# Side-chain changes in a nanobody designed against CopZ

The target is the copper chaperone CopZ from Actinomycetota: MSTTTATTRTVLRAEGFSCPSCVTTIERRLGRLDGVTAVAVRFASARIEVEHDPQRVSVDDLVAAVASVGYAARPA

The starting binder is a nanobody, numbered sequentially along its chain: QLQLVESGGGLVQAGGSLRLSCTASGSYYGMGWFRQGPGKEREFVAYILDSSGKTYYADSVKGRFTISRDNAKNTLYLQMNSLKSEDTAVYYCAAVSAADYSAFVWGKGTRVTVSS

The two are predicted to dock like this:
């Protein structure tokens, strides 16, 4: 049985990334959020995959965090 | 096509208030404000989601700035109170279209200068 405290996997579609450093920036910003357990940014397809506890960090919170580092994102 | 028209920028004394407006011609998933100060990178100010109305603020503006939206006018507002010299910047309205997953649509920016 996996340790799931109501975690869910969210995929965001982001604005096309202009450089590889944006991957690291987004991963760090999201990874610092309380309630995020995994982050994977897919540079070529402009997707952001996040595993999170939605009671601690909602999809809206993820979108806002990505916006805070300068990238548009929405649920895919 | 989604277009954003900003207004309300200007010169204001420190401690003063200013209200920015951004009128849009379409539907959005979310809208927000960013700013770019002299010699700085563009930074996040505030964001509001269309579906929930939930708002988000940068730590540097919490308690002083309020983002809001008037759905009937399709207009985003940023009420800026207790302005400081470090708030001097070009303020950009930005939106994500509700109809597709295109990138941010950006306004041309409106300059806010806070004098002491």
């Amino acid at each position: 049985m996996s340790t799931t405290t109501a975690t869910t996997r969210t995929v965001l579609r982001a604005e096309g990334f202009s450089c590889p450093s944006c991957v690291t920036t987004i991963e760090r910003r999201l990874g610092r959020l309380d309630g995020v357990t995994a982050v994977a940014v897919r540079f070529a397809s402009a997707r952001i995959e996040v595993e999170h506890d939605p009671q601690r960090v909602s999809v809206d919170d993820l979108v806002a965090a990505v916006a805070s580092v300068g990238y548009a994102a929405r649920p895919a | 096509q989604l277009q954003l028209v900003e207004s309300g920028g200007g010169l204001v004394q420190a401690g003063g208030s200013l209200r920015l407006s951004c009128t849009a011609s379409g539907s959005y998933y979310g809208m927000g404000w960013f700013r770019q100060g002299p010699g700085k990178e563009r930074e996040f100010v505030a964001y509001i989601l269309d579906s929930s109305g939930k708002t988000y603020y940068a730590d540097s503006v919490k308690g002083r700035f309020t983002i809001s939206r008037d759905n009937a006018k399709n207009t985003l507002y940023l009420q800026m109170n207790s302005l400081k010299s470090e708030d001097t910047a070009v303020y950009y309205c930005a939106a994500v279209s509700a109809a597709d997953y295109s990138a941010f649509v950006w306004g041309k920016g409106t300059r806010v200068t806070v004098s002491s």

The target site spans a helix and neighbouring strands and loops. The helix carries acidic D60 and D61, followed by nonpolar V63, A64 and A67. Beside it lie Y71, A72 and P75, and the charged R13, E15 and R74. All structures and binding outcomes here come from computation, not from measurement. Every substitution is in the binder, and each mutant is built from and compared with the running best, initially the starting design.

## L49F

After the L49F substitution, does predicted binding go down?

No, it stays about level, and leucine is retained. Leucine rests against target D60, while the larger phenylalanine also reaches V63 and A64. Covering more of the helix brings no clear gain here.

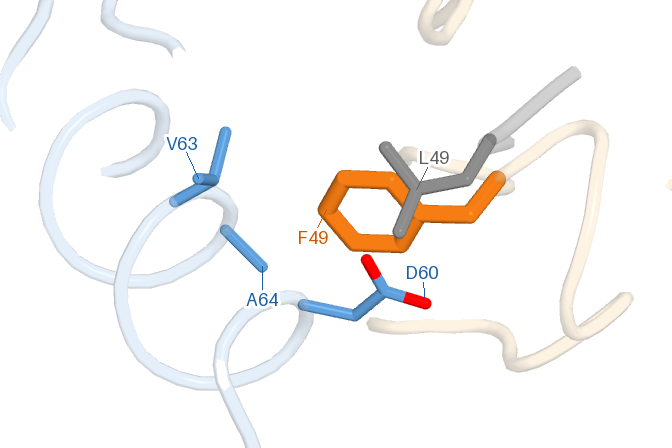
L49F is shown with the old side chain in gray, the new one in orange, and target D60, V63 and A64 in blue. These views use one predicted model apiece and draw its polar contacts as dashes; the discussion ignores those that don't recur across predictions.

## A103G

Does A103G hurt the nanobody's predicted binding?

No, it helps greatly, and this mutant becomes the running best. Alanine, in the binder's third binding loop (CDR3), sits against target E15, whereas glycine only grazes E15 and A72. Binder K54 also gains a hydrogen bond to target S58. Removing the methyl group may let the loop settle more comfortably.

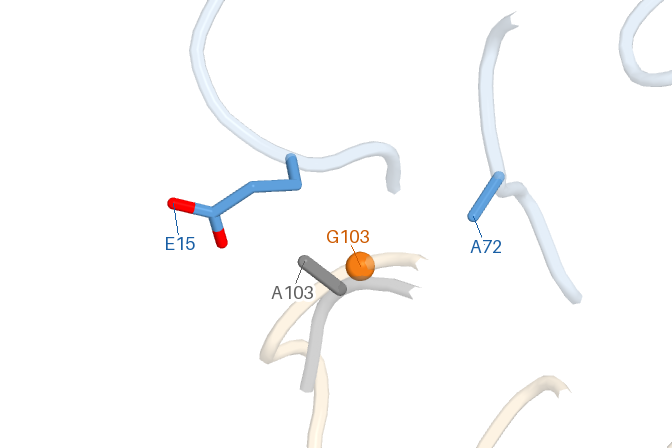
A103G is shown with target E15 and A72.

## D50W, A98S and G103A

True or false: with D50W, A98S and G103A, predicted binding falls below that of the running best?

True, so the mutant is dropped. Binder position 50 still has no lasting target contact, 98 keeps its backbone hydrogen bond to target R74, and 103 still only brushes the target. Binder S52 loses its hydrogen bond to target D60, a possible cost that cannot be assigned to any one substitution.

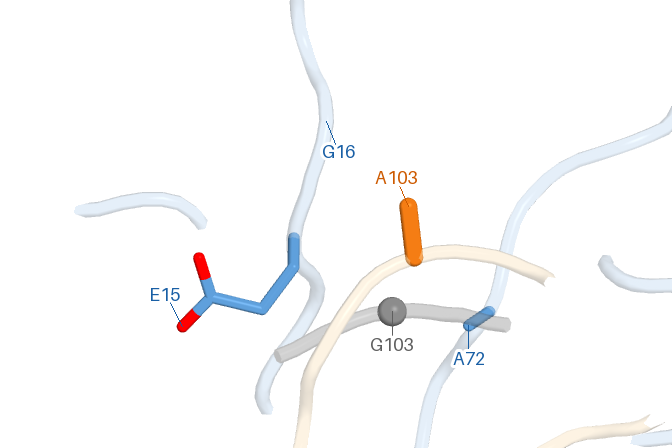
G103A is shown with target E15, G16 and A72.

## S52R, Y56H and A98Q

With S52R, Y56H and A98Q, does modelled binding go down?

Yes, it goes down. Arginine at 52 gives up serine's hydrogen bond to target D60. Histidine at 56 still lies against target D61 and A64 but lacks tyrosine's hydrogen bonds to D61. Since binder Q98 keeps the backbone bond to target R74, the losses at the acidic pair seem the likelier cause.

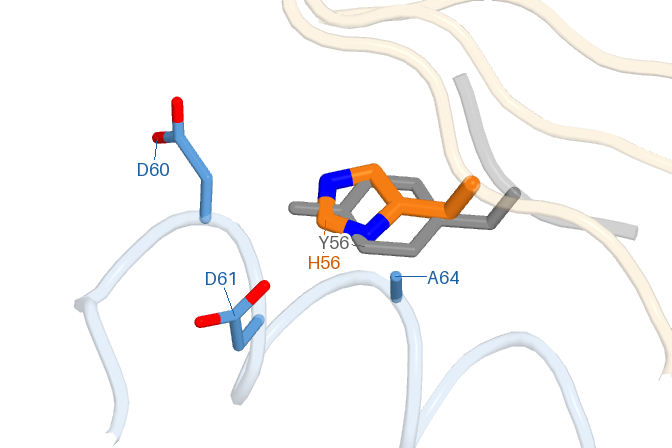
Y56H is shown with target D60, D61 and A64.

## Y56H, A98E and S102N

Do Y56H, A98E and S102N hurt predicted binding?

Yes, they do. Binder H56 now touches target D60, D61 and A64 and hydrogen-bonds to the D61 side chain, but misses tyrosine's bond to the D61 backbone. Contacts at binder 98 and 102 are unchanged. Histidine's shorter reach may matter, though it is not tested alone.

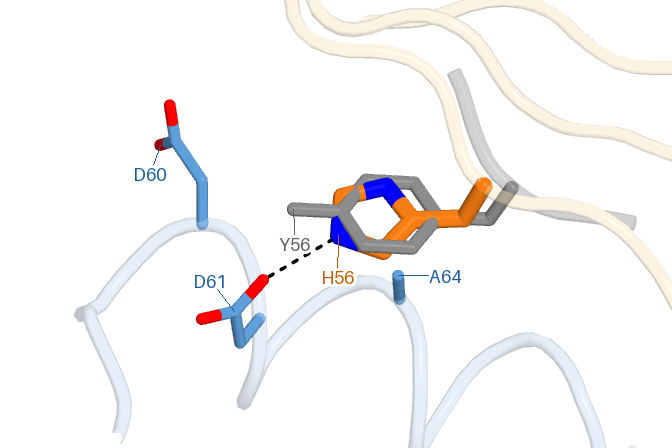
Y56H appears beside target D60, D61 and A64.

## L49D and S102P

True or false: with L49D and S102P, the nanobody is expected to bind less well?

True, and by a wide margin. Aspartate replaces leucine's contact with a negative charge next to target D60, which probably repels it. Proline, like serine, only skims target E15, but it may constrain CDR3. Hydrogen bonds from binder K54 to target S58 and from the binder A98 backbone to target R74 also disappear.

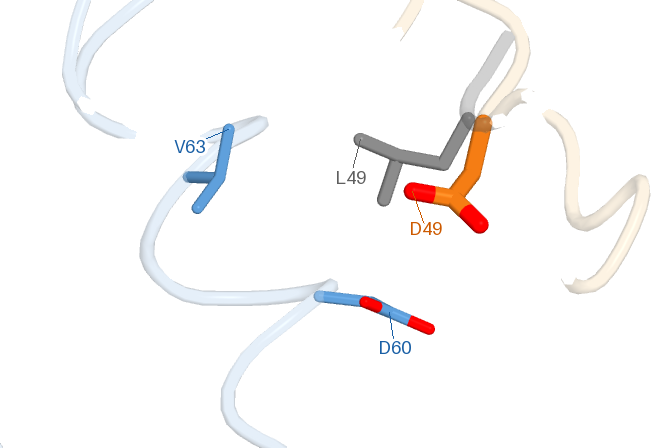
L49D is shown with target D60 and V63.

## Y47F, S52N and S102F

After Y47F, S52N and S102F, does computed binding drop?

Yes, it drops. Binder F47 preserves tyrosine's contact with target A64 and A67, and F102 spreads over target R13, A14, E15 and R74, where serine hardly touched. New hydrogen bonds join binder S51 to target D60 and the binder A99 backbone to target R74.

However, binder N52 loses the bond to target D60, binder K54 releases target S58, and binder Y56 loses its packing and backbone bond with target D61. These losses may outweigh the additions.

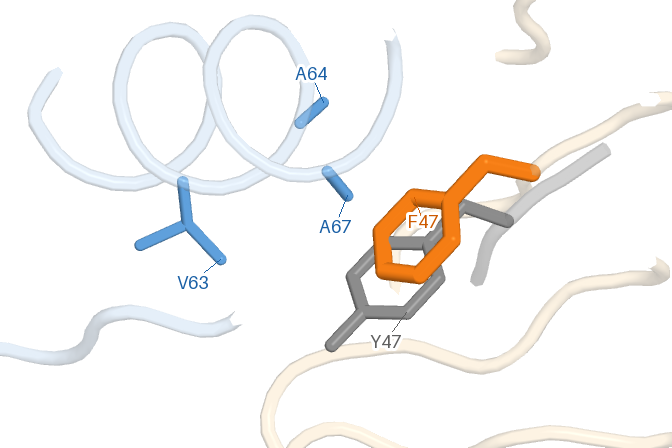
Y47F is shown with target V63, A64 and A67.

## L49K, Y56R and V96D

Do L49K, Y56R and V96D harm predicted binding?

Yes, severely, and the mutant cannot be placed reliably on the target. The original side chains meet target D60, D61, A64 and A72. Positive charges might seem suited to the acidic pair, but losing tyrosine's hydrogen bonds and charging nonpolar contacts could each be costly.

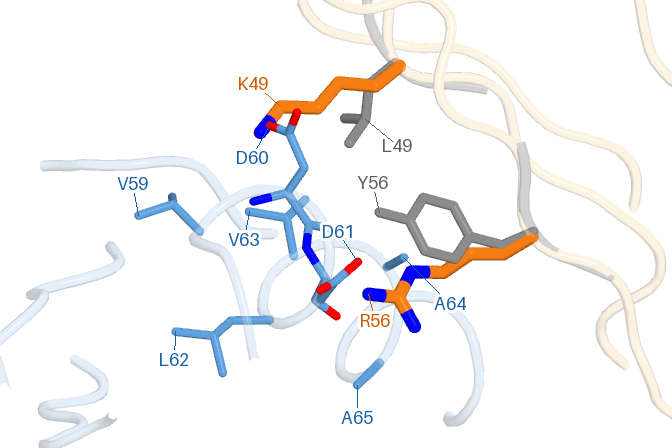
Y56R and L49K are overlaid on the earlier design's pose, beside target residues V59 through A65.

## D50E, S51R and A99Y

True or false: D50E, S51R and A99Y leave predicted binding weaker than that of the running best?

False; it improves, and all three are carried forward. Binder positions 50 and 51 make no stable target contact before or after, and tyrosine at 99 only grazes target R74, as alanine does. The contacts do not explain this gain.

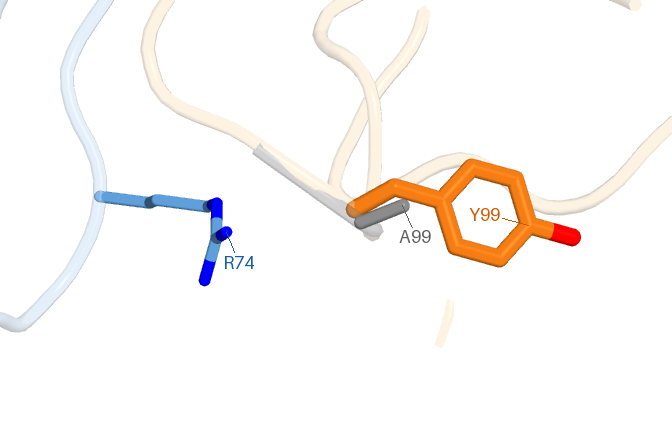
A99Y is shown with target R74.

## L49F again

When L49F is added to this running best, does modelled binding go down?

No, it again stays about level, so leucine remains. Phenylalanine extends the contact from target D60 to V63 and A64. Binder V96 picks up target R74 while binder Y47 lets go of target A64, so gains and losses may cancel.

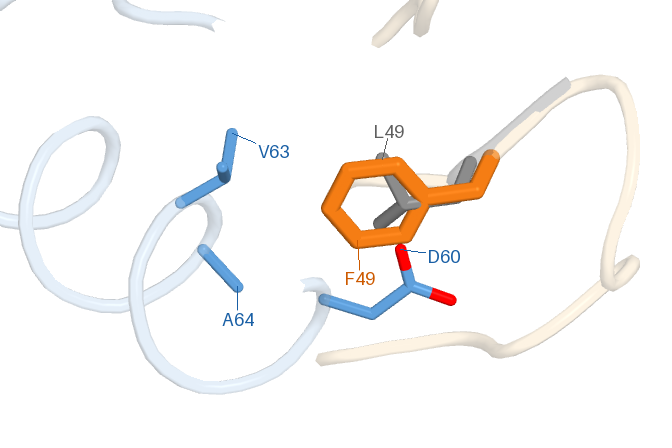
L49F appears beside target D60, V63 and A64.

## F104T

Does F104T hurt predicted binding?

Yes, badly, and no dependable bound arrangement emerges. In the running best, this CDR3 phenylalanine lies against target A67, Y71 and A72. Small, polar threonine probably cannot cover that largely nonpolar patch, which suggests that the ring serves as an anchor.

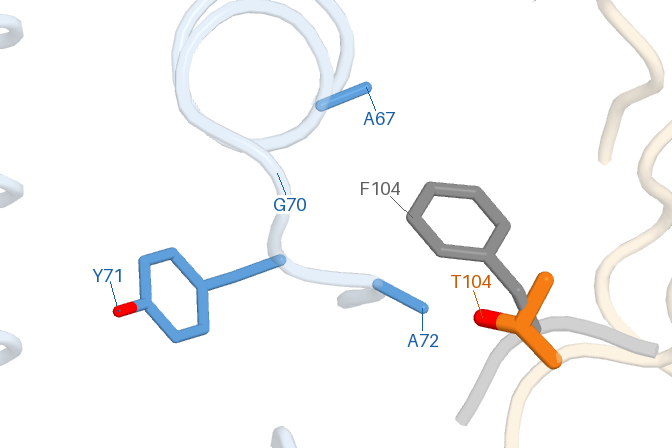
F104T is overlaid on the earlier design's pose, beside target A67, G70, Y71 and A72.

## G30S and L49F

True or false: with G30S and L49F, the nanobody is predicted to bind less well?

False; it is predicted to bind better, and this is the new running best. Phenylalanine again adds target V63 and A64 to leucine's D60 contact, and binder Y56 now also leans on target D60. Neither glycine nor serine at 30 holds a target contact. Because L49F alone is neutral, serine appears to contribute indirectly, by itself or together with the ring.

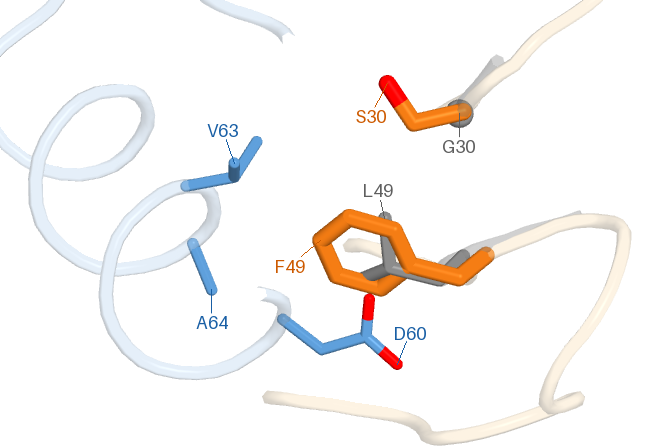
L49F and G30S are shown with target D60, V63 and A64.

## Y29A

After Y29A, does computed binding decline?

Yes, it declines. This tyrosine in the binder's first binding loop spans target V63, R74 and P75, bridging helix and strand. Alanine keeps none of these contacts, presumably because it is too short. Binder F44 also loses touch with target A67, and binder Y56 with target D60.

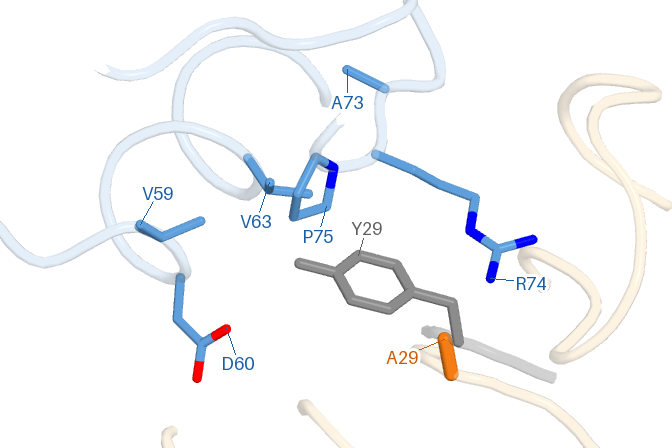
Y29A is shown with target residues including V63, R74 and P75.

## F104Y

Does F104Y hurt modelled binding?

Yes, it hurts. Tyrosine keeps phenylalanine's contacts with target Y71 and A72 but loses A67. Binder V96 also parts from target A72, although binder Y101 gains target A14. The only chemical addition is a hydroxyl, which may be too polar or bulky for this patch.

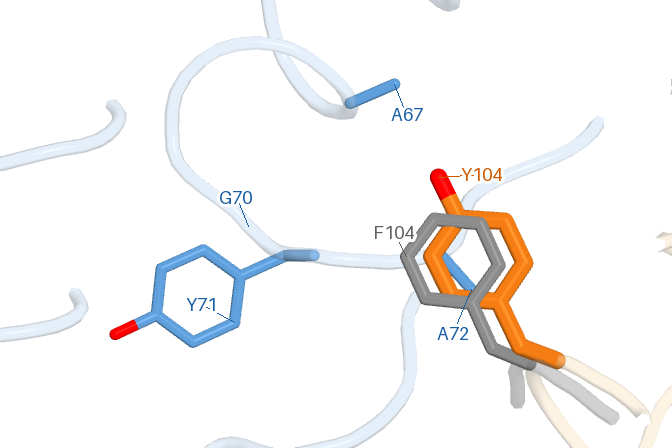
F104Y is shown with target A67, G70, Y71 and A72.

## F49V and Y101D

True or false: with F49V and Y101D, predicted binding falls short of the running best?

True, it falls short. Valine touches only target D60, giving up V63 and A64. Aspartate at 101 forms salt bridges with target R13 and R74, replacing tyrosine's broader packing across R13, E15 and R74. Binder A98 also loses its backbone bond to target R74. The charge pairing apparently fails to repay these losses, though the substitutions are not tested separately.

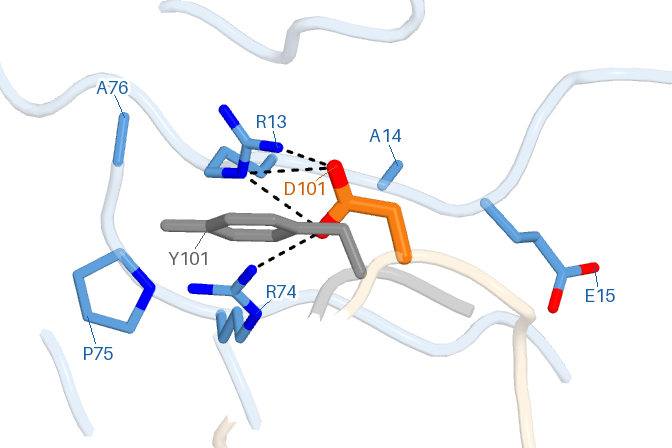
Y101D is shown with target residues including R13, E15 and R74.

## Y56N

After Y56N, does predicted binding go down?

Yes, it goes down sharply. Tyrosine lies across target D60, D61 and A64 and hydrogen-bonds to the side chain and backbone of D61. Asparagine retains only the A64 contact, and binder F44 slips off target A67. Polarity without the ring's reach seems insufficient here.

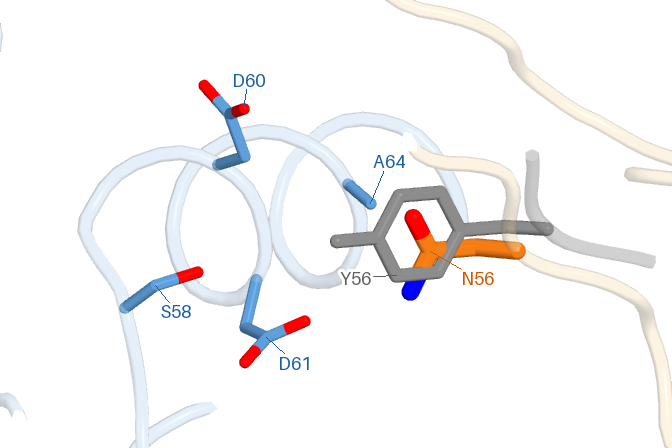
Y56N is shown with target S58, D60, D61 and A64.

## G103D

Does G103D hurt computed binding?

No, it is essentially unchanged, and glycine stays. Where glycine makes little contact, aspartate brings a like charge near target E15. Binder S102 gains contacts with target R13 and A14, including a hydrogen bond to the A14 backbone. Meanwhile binder Y101 loses target R13 and R74, and binder V96 loses target A72. The loop may absorb the charge by rearranging.

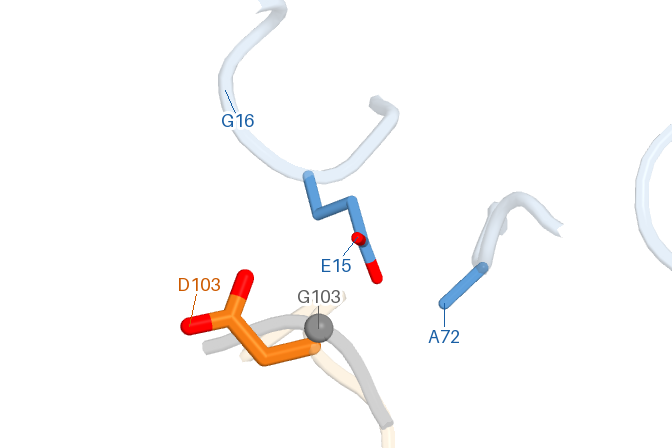
G103D is shown with target E15, G16 and A72.

## Y29V, Y101K and F104Y

True or false: with Y29V, Y101K and F104Y, the nanobody is expected to bind less well?

True, far less well, and its placement on the target becomes uncertain. Valine removes the ring that spans target V63, R74 and P75, while lysine puts a positive charge where tyrosine meets target R13 and R74. Either may compound the harm that F104Y does alone.

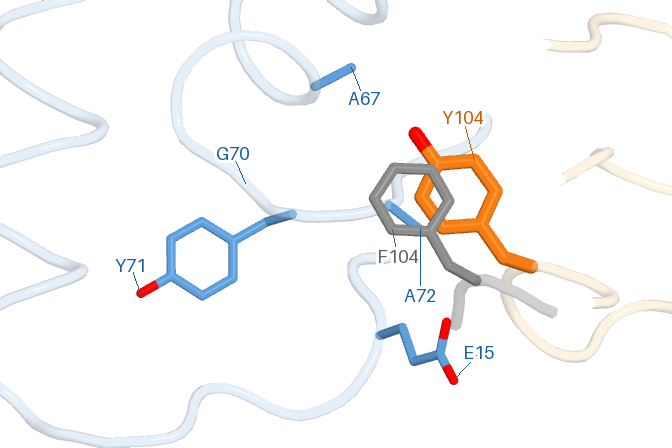
F104Y is overlaid on the earlier design's pose, beside target E15, A67, G70, Y71 and A72.

## Y99Q

With Y99Q, does predicted binding drop?

No, it holds about level, and tyrosine is retained. Both side chains only brush target R74, suggesting that this position does not need an aromatic ring.

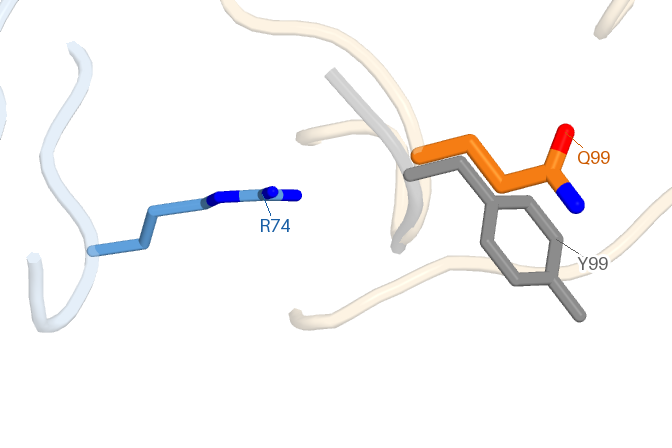
Y99Q is shown with target R74.

## What does CopZ want from a binder?

The best design overall carries G30S, L49F, D50E, S51R, A99Y and A103G: QLQLVESGGGLVQAGGSLRLSCTASGSYYSMGWFRQGPGKEREFVAYIFERSGKTYYADSVKGRFTISRDNAKNTLYLQMNSLKSEDTAVYYCAAVSAYDYSGFVWGKGTRVTVSS

It is predicted to bind far better than the starting design, with moderate confidence in the modelled interface.

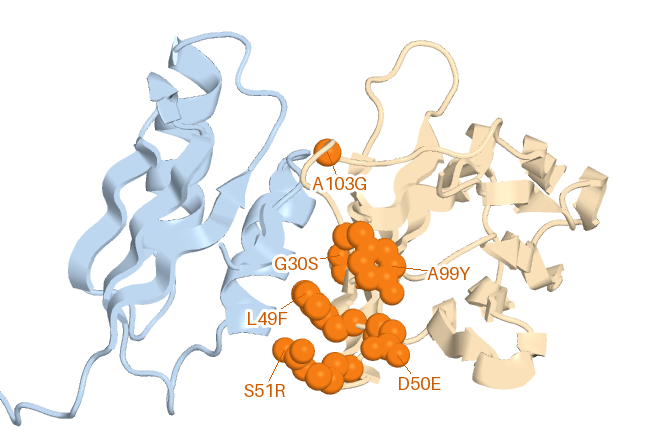
The whole final complex is shown with the target in pale blue, the binder in pale orange, and side chains that differ from the start as orange spheres.

The predictions favor an interface carried by aromatic side chains. The clearest cases are binder F104 on the target's A67, Y71 and A72 patch, binder Y56 hydrogen-bonded to target D61, and binder Y29 across target V63, R74 and P75. Combined substitutions give less direct support for binder S52 bonding to target D60 and binder Y101 lying against target R13 and R74.

At binder position 49, the predictions favor a sizeable nonpolar residue, with phenylalanine coming out ahead only alongside S30. At binder 103, glycine is preferred to alanine, although aspartate is tolerated. Binder 98 holds target R74 through its backbone, and the binder's E50, R51 and Y99 help as a group for no evident reason.

The predictions argue against shrinking the interface rings, adding a hydroxyl at binder 104, and probably placing an acid at binder 49 beside target D60. Although the site has several charged residues, none of the mutants that trade packing side chains for complementary charges improves predicted binding.